A tyrosine on one strand of the target, met by a leucine and two phenylalanines from the binder's helix, was the most distinctive residue of the site. The target was a carbon-nitrogen hydrolase protein from leotiomyceta, possibly a single domain of it, and the starting design was a 72-residue minibinder. All structures and outcomes here were predicted by a model, and none was tested at the bench.

Target sequence: MEPHAQVTSQPLQPERNFEKASSFIRSAALQGADLAVLPEYHLTNWLPNDPKFLPLCDEWETYVKKYQALAKQCNISIVPGTIVERHVVEKSEEDPEDKGHKLLNVAYFIDNTGEIVGKYIKKNLWYAPLSGEEIKEEKKS

Starting binder: EKYVYIRIFVLFGGKIKSYIAQIDKDSPVLRIIDDEGTYEIDDDIDEDDEETKYLIETIKLFGKFIRKKFFR

Here is the predicted structure of the unmutated complex.
């Protein structure tokens, strides 16, 4: 049983979830909102043990660009919750099980011109598929 | 001006709620106003009110950029 009662997103369906987010954002803009805020994990949910999950996390840049276009089109600033992102990283020479990637949970602030003006890596875990240790990042970027 | 007011729509838990944020030029959010009340940024928010807590956390996280955008 999934413990995602508060999350409106459909697991592992980022295109459908983006369509729902887009409808919300367009409606918010029509109603005069200055800022639209979406839930954390709204594109994919958090299902690191499902084999479909990681490939969907490779698509993050496509959705960020779509939110940038939407913000400009609707003349509204957007915080698209968090987006889970798979990034290739240099392997640790001391951990042979390191697969050279990490998962980041990233929050963006996109202004109404479509520019990303804020970006933070939320304090979330990045390695359900790694054999490892959880690394929590507290710094803002 | 010392304050700016912005309208924020939040999608959370399948529901949409609108808020007014009163934003001081030199600090994050002074007040969040919704249909149920007014909240200061440091108020003790009901633990079951996850949506308002999420909004406050989000405003704290991006406060510098919100101020820069809306104060010009």
């Amino acid at each position: 049983m999934e413990p995602h009662a508060q999350v409106t997103s459909q697991p592992l369906q980022p295109e459908r979830n983006f369509e729902k987010a887009s409808s919300f954002i367009r409606s918010a803009a029509l109603q005069g909102a200055d800022l639209a805020v979406l839930p954390e994990y709204h594109l994919t949910n958090w299902l690191p043990n499902d084999p479909k999950f990681l490939p969907l996390c490779d698509e993050w840049e496509t959705y960020v660009k779509k939110y940038q276009a939407l913000a400009k089109q609707c003349n509204i600033s957007i915080v698209p919750g968090t987006i889970v992102e798979r990034h290739v990283v240099e392997k640790s020479e001391e951990d042979p099980e390191d697969k050279g990637h990490k998962l980041l949970n990233v929050a963006y602030f996109i202004d109404n011109t479509g520019e990303i003006v804020g970006k933070y890596i939320k304090k979330n875990l990045w390695y359900a598929p790694l054999s490892g240790e959880e690394i929590k990042e507290e710094k803002k970027s | 001006e010392k304050y700016v007011y912005i309208r924020i729509f939040v999608l959370f838990g399948g529901k949409i709620k609108s808020y007014i944020a009163q934003i001081d030029k030199d600090s994050p959010v002074l007040r969040i106003i919704d249909d149920e009340g007014t909240y200061e940024i440091d108020d003790d928010i009901d633990e079951d009110d996850e949506e308002t807590k999420y909004l406050i956390e989000t405003i704290k996280l991006f406060g510098k950029f919100i101020r820069k955008k809306f104060f010009r």

That tyrosine, target Tyr120, lay beside a largely nonpolar surface that included Val79, Ala107 and Phe109 and was covered by the binder's helix. Nearby, the binder's first strand paired with the target's backbone from Asp34 to Val37. Each variant was compared with the parent, meaning the best design up to that point.

The first variant, p.Ile8Val, left predicted binding about the same, and the parent stayed. In the binder's first strand, Ile8 had rested against target Leu35, and valine did too. Both are branched, nonpolar residues suited to strands, so the missing carbon apparently mattered little.

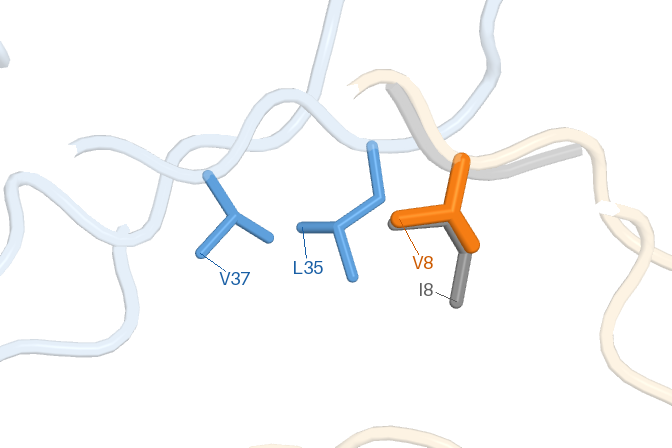
The p.Ile8Val change near target Leu35 and Val37, with the old side chain in gray, the new one in orange and target residues in blue. Dashes in these pictures mark polar contacts in a single prediction; only those that persist from model to model count as bonds in the text.

With p.Ile8Lys, the binder was far less likely to bind, by the model, and the change was dropped. Lysine only grazed target Leu35 and Val37, while binder Ile6 and Arg7 lost their hold on target Asp34. A flexible, charged side chain probably could not supply the nonpolar packing that isoleucine and valine gave, loosening that end of the strand.

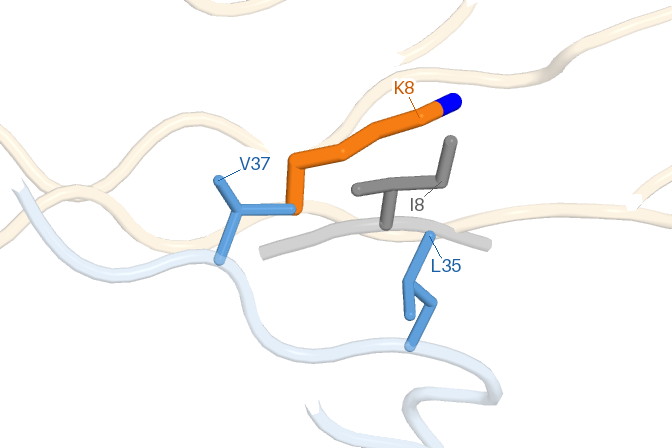
The p.Ile8Lys change beside target Leu35 and Val37.

In the helix, p.Leu61Arg scored about level with the parent and was not kept. Arginine still lay against target Tyr120, but lacked leucine's backbone hydrogen bond to it and brought a positive charge near target Lys122. Its long carbon stem may have been an adequate stand-in for leucine.

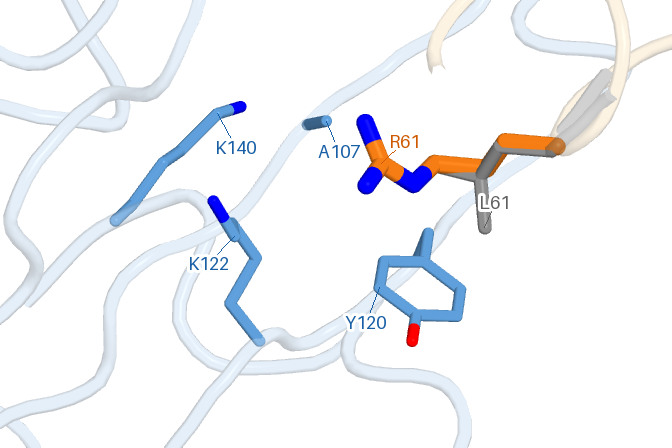
The p.Leu61Arg change with target Ala107, Tyr120, Lys122 and Lys140.

Predicted binding was far weaker for p.Arg7Val, which was discarded. Arg7, in the first strand, had touched target Ala33 and formed backbone hydrogen bonds with Asp34 and Leu35. In the shifted pose, valine lay against target Ala28 and Ala33 and paired with Leu35 and Val37, while binder Tyr5 took over Asp34. The strand had apparently slipped by two residues, with valine drawn into the nonpolar spot that binder Phe9 had occupied.

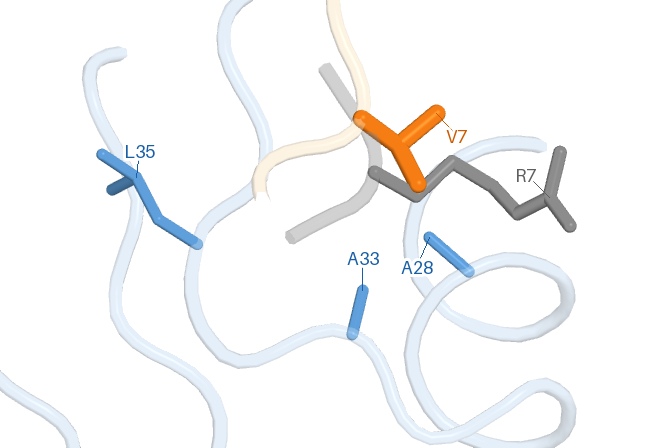
The p.Arg7Val change near target Ala28, Ala33 and Leu35, with the old binder laid onto the new pose.

The loop change p.Gly13Tyr made no real difference by the score, so glycine remained. Its backbone hydrogen bond with target Gln6 gave way to packing of the tyrosine against the same residue, perhaps an even trade.

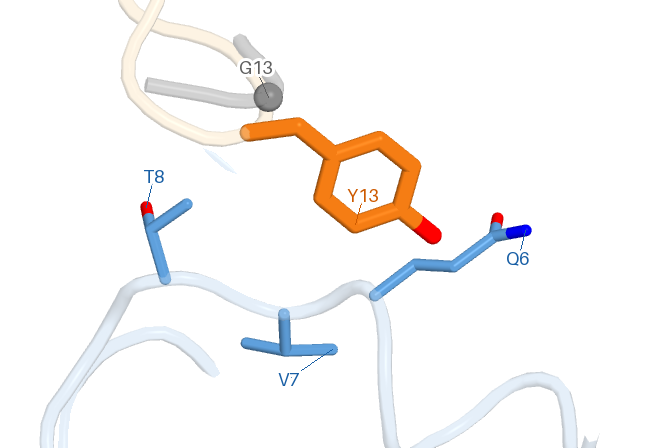
The p.Gly13Tyr change alongside target Gln6, Val7 and Thr8.

A variant carrying p.Leu11Val was about as likely to bind as the parent, by the model, and was set aside. Like leucine, valine touched target Phe24 and Pro39 and kept the strand's backbone bond to Val37, and it also reached Val7. The pose shifted, taking binder Phe62 off target Val79, Ala107 and Tyr108, though new contacts such as binder Thr58 with target Phe109 may have compensated.

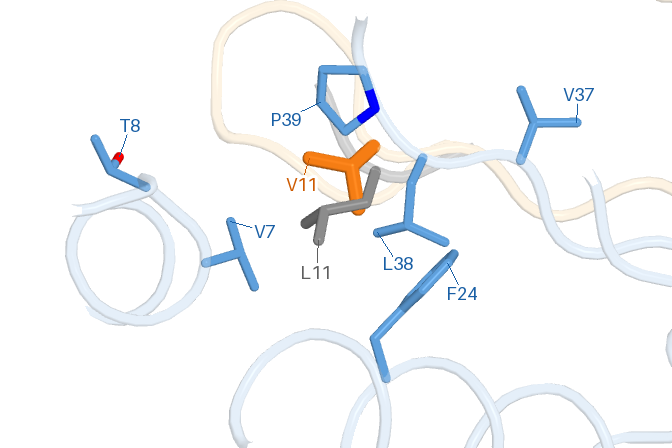
The p.Leu11Val change among target Val7, Phe24, Val37 and Pro39.

For p.Phe62Ile, predicted binding held roughly steady, and the parent stood. From the helix, Phe62 had spread across target Val79, Ala107, Tyr108, Phe109, Gly118 and Tyr120, whereas isoleucine reached only Val79 and Phe109. Covering this nonpolar pair may have been enough, helped by a new contact between binder Lys69 and target Phe109.

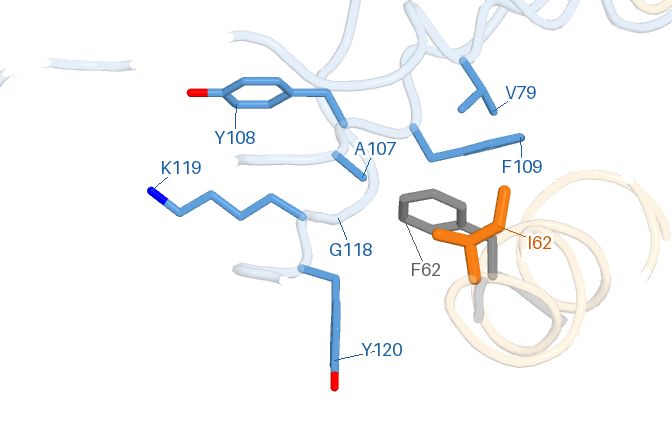
The p.Phe62Ile change facing target Val79, Ala107, Phe109 and Tyr120.

At the same position, p.Phe62Tyr was neither superior nor inferior by the score and was not adopted. The ring retained target Val79, Ala107, Tyr108 and Phe109 and added a hydrogen bond to the Tyr108 backbone, but left Gly118 and Tyr120. Binder Lys69 also gained a salt bridge with target Asp111. Polar gains may simply have offset lost packing.

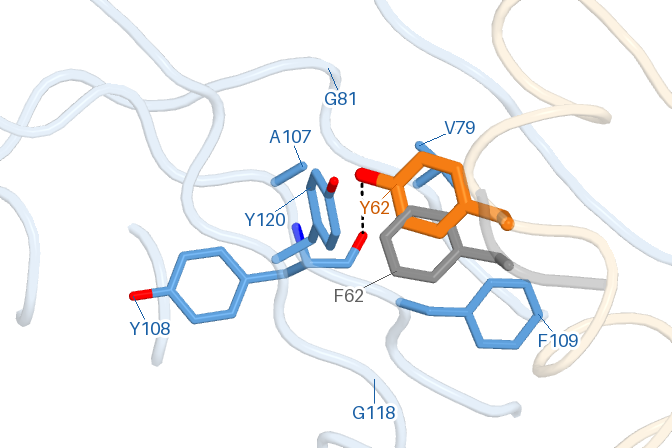
The p.Phe62Tyr change facing target Val79, Ala107, Tyr108 and Phe109.

One helical turn earlier, p.Thr58Phe gave much the same predicted binding, and the parent was retained. Threonine had touched only target Val79, and the larger ring found no further partner, which probably explained the unchanged result.

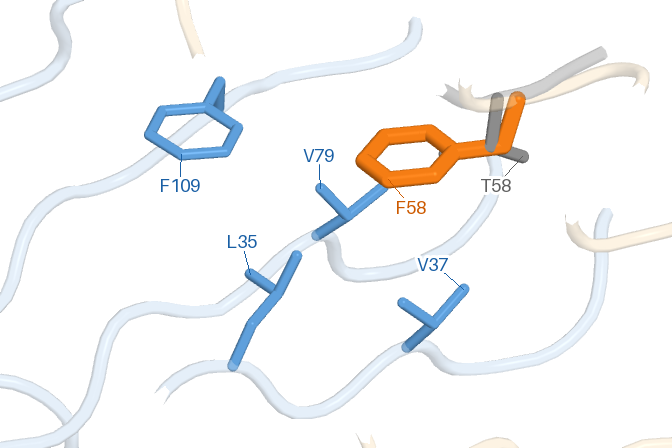
The p.Thr58Phe change near target Leu35, Val37, Val79 and Phe109.

Back on the strand, p.Phe9Tyr tied approximately with the parent by the score and was left out. Both rings lay against target Phe24, Ala28, Gln31 and Ala33, with the backbone paired to Leu35 and Val37. Tyrosine added a hydrogen bond to Gln31, but such a bond competes with water and may have been worth little.

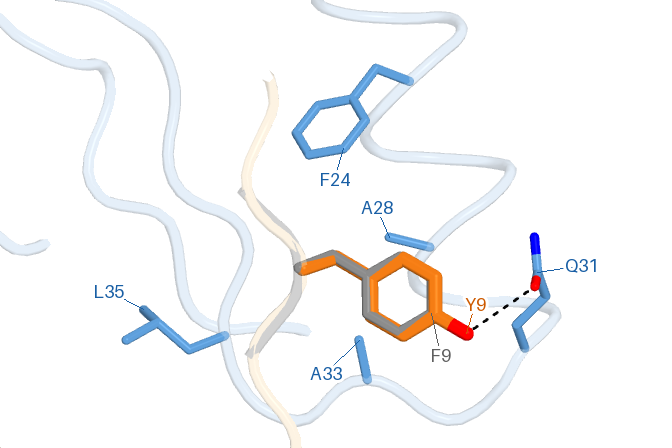
The p.Phe9Tyr change against target Phe24, Ala28, Gln31 and Ala33.

The model rated p.Phe70Tyr about equally likely to bind, and it was not carried forward. Near the end of the helix, phenylalanine's packing on target Asp34 became a hydrogen bond to that residue's backbone. Binder Phe62 and Phe65 lost touch with target Tyr120, with no evident net cost.

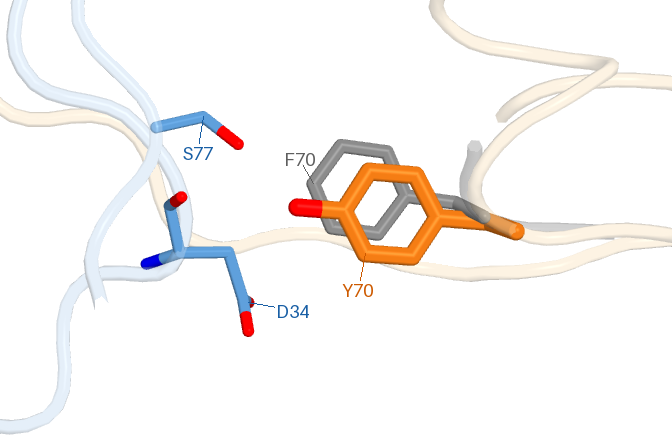
The p.Phe70Tyr change near target Asp34 and Ser77.

Predicted binding hardly moved with p.Glu50Tyr, so the parent continued. Early in the helix, glutamate had hydrogen-bonded to target Gln6, while tyrosine leaned on Ala5 instead. One small peripheral contact seemed to have replaced another.

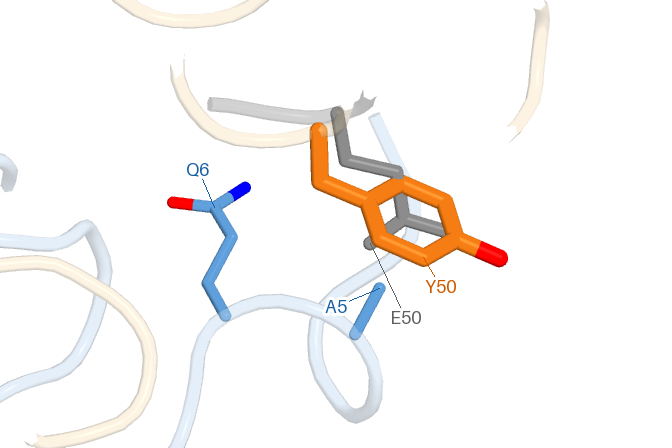
The p.Glu50Tyr change beside target Ala5 and Gln6.

The helix variant p.Glu57Val was inferior by the score and was rejected. Glutamate had sat close to the like charge of target Glu40. Valine removed that pairing and touched target Tyr120, but the pose shifted and binder Phe62 left target Val79, Ala107 and Tyr108. The same losses had been tolerated with p.Leu11Val, so they did not settle the cause. Valine's poor fit to helices may have contributed.

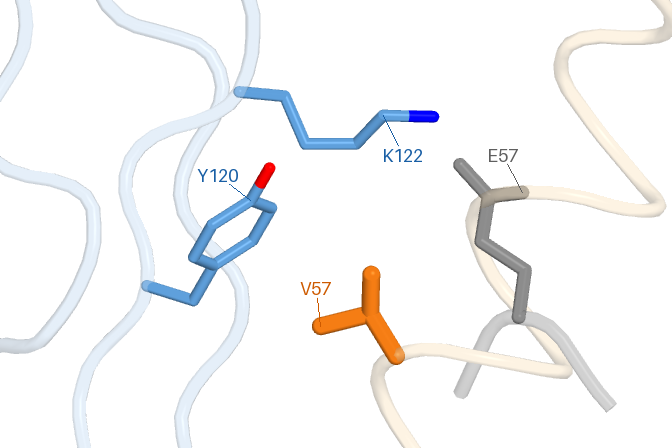
The p.Glu57Val change near target Tyr120 and Lys122.

With p.Arg7Phe, predicted binding was far weaker, and arginine stayed. The ring contacted target Met1, Ala28, Gln31 and Ala33, and the strand slid as it had with valine: position 7 paired with target Leu35 and Val37, binder Tyr5 met Asp34, and binder Ile8 left Leu35. Since two quite different nonpolar residues caused the same slip, arginine probably held the strand in register by being a poor match for that nonpolar spot.

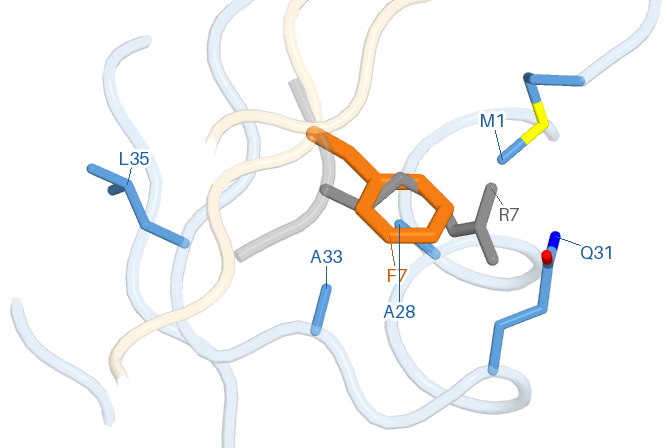
The p.Arg7Phe change near target Met1, Ala28, Gln31 and Ala33, with the old binder laid onto the new pose.

In the helix, p.Phe65Glu was more likely to bind, by the model, and became the parent. Phenylalanine had packed on target Val117, Gly118 and Tyr120. Glutamate kept Val117 and Gly118 and exchanged Tyr120 for Phe109. No salt bridge appeared at this position, and the contacts did not fully explain the gain. A helix-friendly residue with a nonpolar stem and a tip that prefers water may have suited this spot better than a ring.

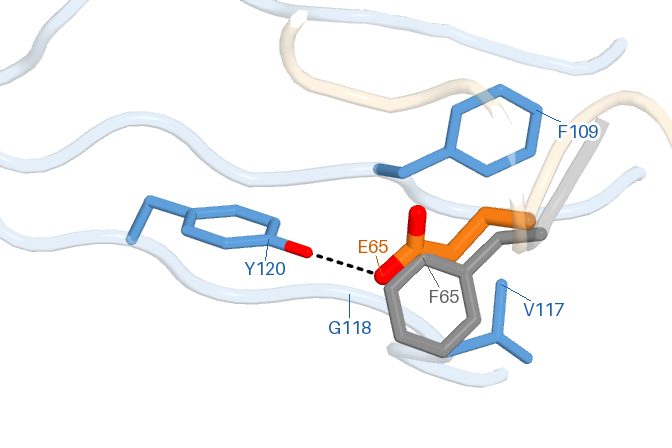
The p.Phe65Glu change with target Phe109, Val117, Gly118 and Tyr120.

Added to that design, p.Thr58Trp made predicted binding stronger and was carried forward as the new parent. Where threonine had reached only target Val79, tryptophan contacted Val37, Glu40, Val79, Gly81, Thr82 and Ala107. Binder Tyr54 left target Val37 and gained a hydrogen bond to the Glu40 backbone, while binder Glu65 let go of target Val117. The double ring probably filled space that threonine and phenylalanine had not, although phenylalanine had been tried only on the earlier parent.

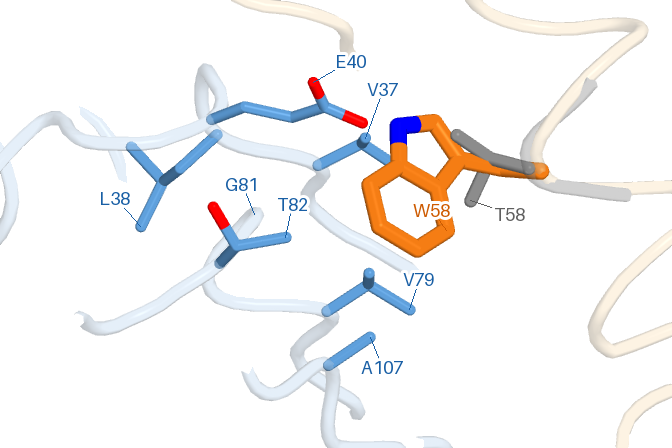
The p.Thr58Trp change among target Val37, Glu40, Val79, Gly81, Thr82 and Ala107.

On this parent, p.Phe9Ile was about equal by the score and was not taken up. Isoleucine preserved the packing on target Phe24, Ala28, Gln31 and Ala33 and the backbone pairing, suggesting that the spot needed nonpolar bulk but not necessarily a ring.

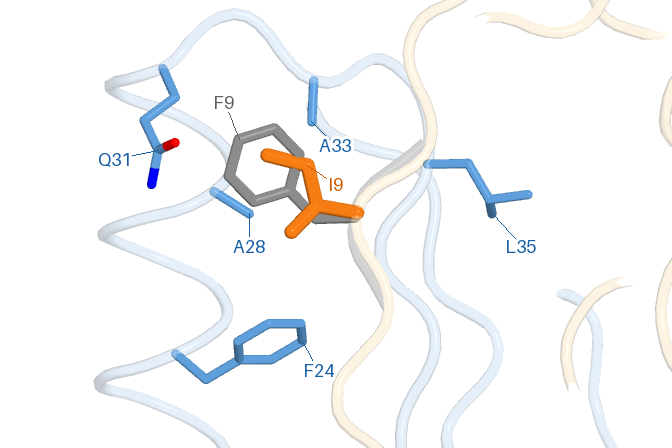
The p.Phe9Ile change against target Phe24, Ala28, Gln31 and Ala33.

Repeated on the same parent, p.Phe9Tyr left predicted binding essentially unchanged, and phenylalanine remained. The packing was preserved, and the added hydrogen bond to target Gln31 again brought no clear benefit.

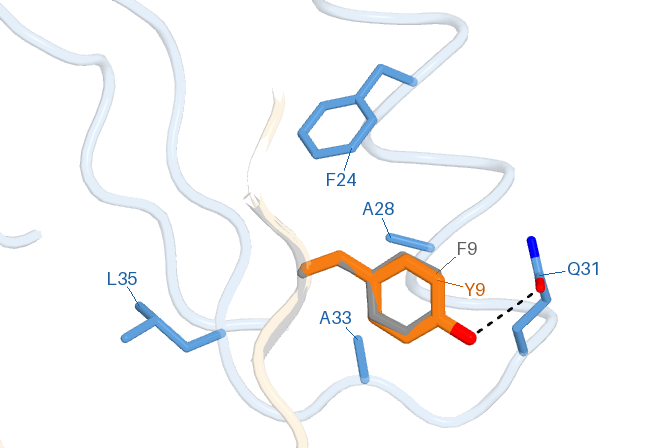
The p.Phe9Tyr change near target Phe24, Ala28, Gln31, Ala33 and Leu35.

The best design overall carried p.Phe65Glu and p.Thr58Trp. It was far more likely to bind than the starting design, by the model, and its interface was predicted with confidence.

Final binder: EKYVYIRIFVLFGGKIKSYIAQIDKDSPVLRIIDDEGTYEIDDDIDEDDEETKYLIEWIKLFGKEIRKKFFR

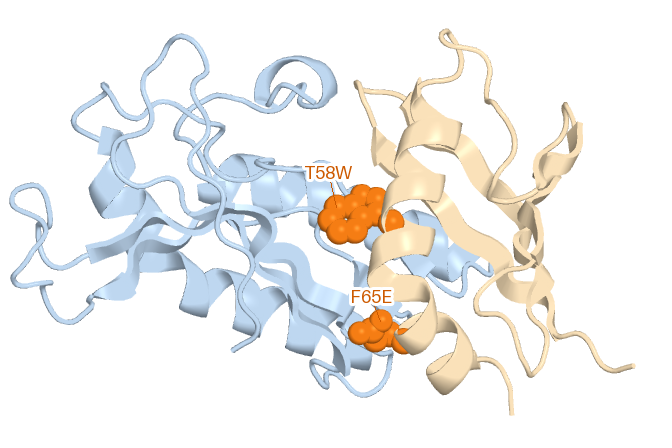
The whole final complex, with the target in pale blue, the binder in pale orange and the side chains that differ from the start as orange spheres.

For this target, the predictions favored a binder strand paired in register with target Asp34, Leu35 and Val37. Arginine was preferred at binder position 7, and a branched nonpolar residue at 8 against target Leu35. Positions 9 and 11 covered target Phe24, with phenylalanine, tyrosine or isoleucine accepted at 9 and leucine or valine at 11.

On the binder's helix, they favored tryptophan at 58, reaching from target Val37 to Ala107, and glutamate over phenylalanine at 65. Position 62 needed to cover target Val79 and Phe109 in the starting pose, and phenylalanine, tyrosine and isoleucine all did so. Binder Tyr54, bonded to the backbone of target Leu38 and Glu40, and binder Lys69, paired with target Asp111, completed the interface, though neither was varied. The changes to avoid, by the predictions, were nonpolar residues at binder position 7, lysine at 8 and valine at 57, while extra hydrogen bonds from new tyrosines offered no clear advantage.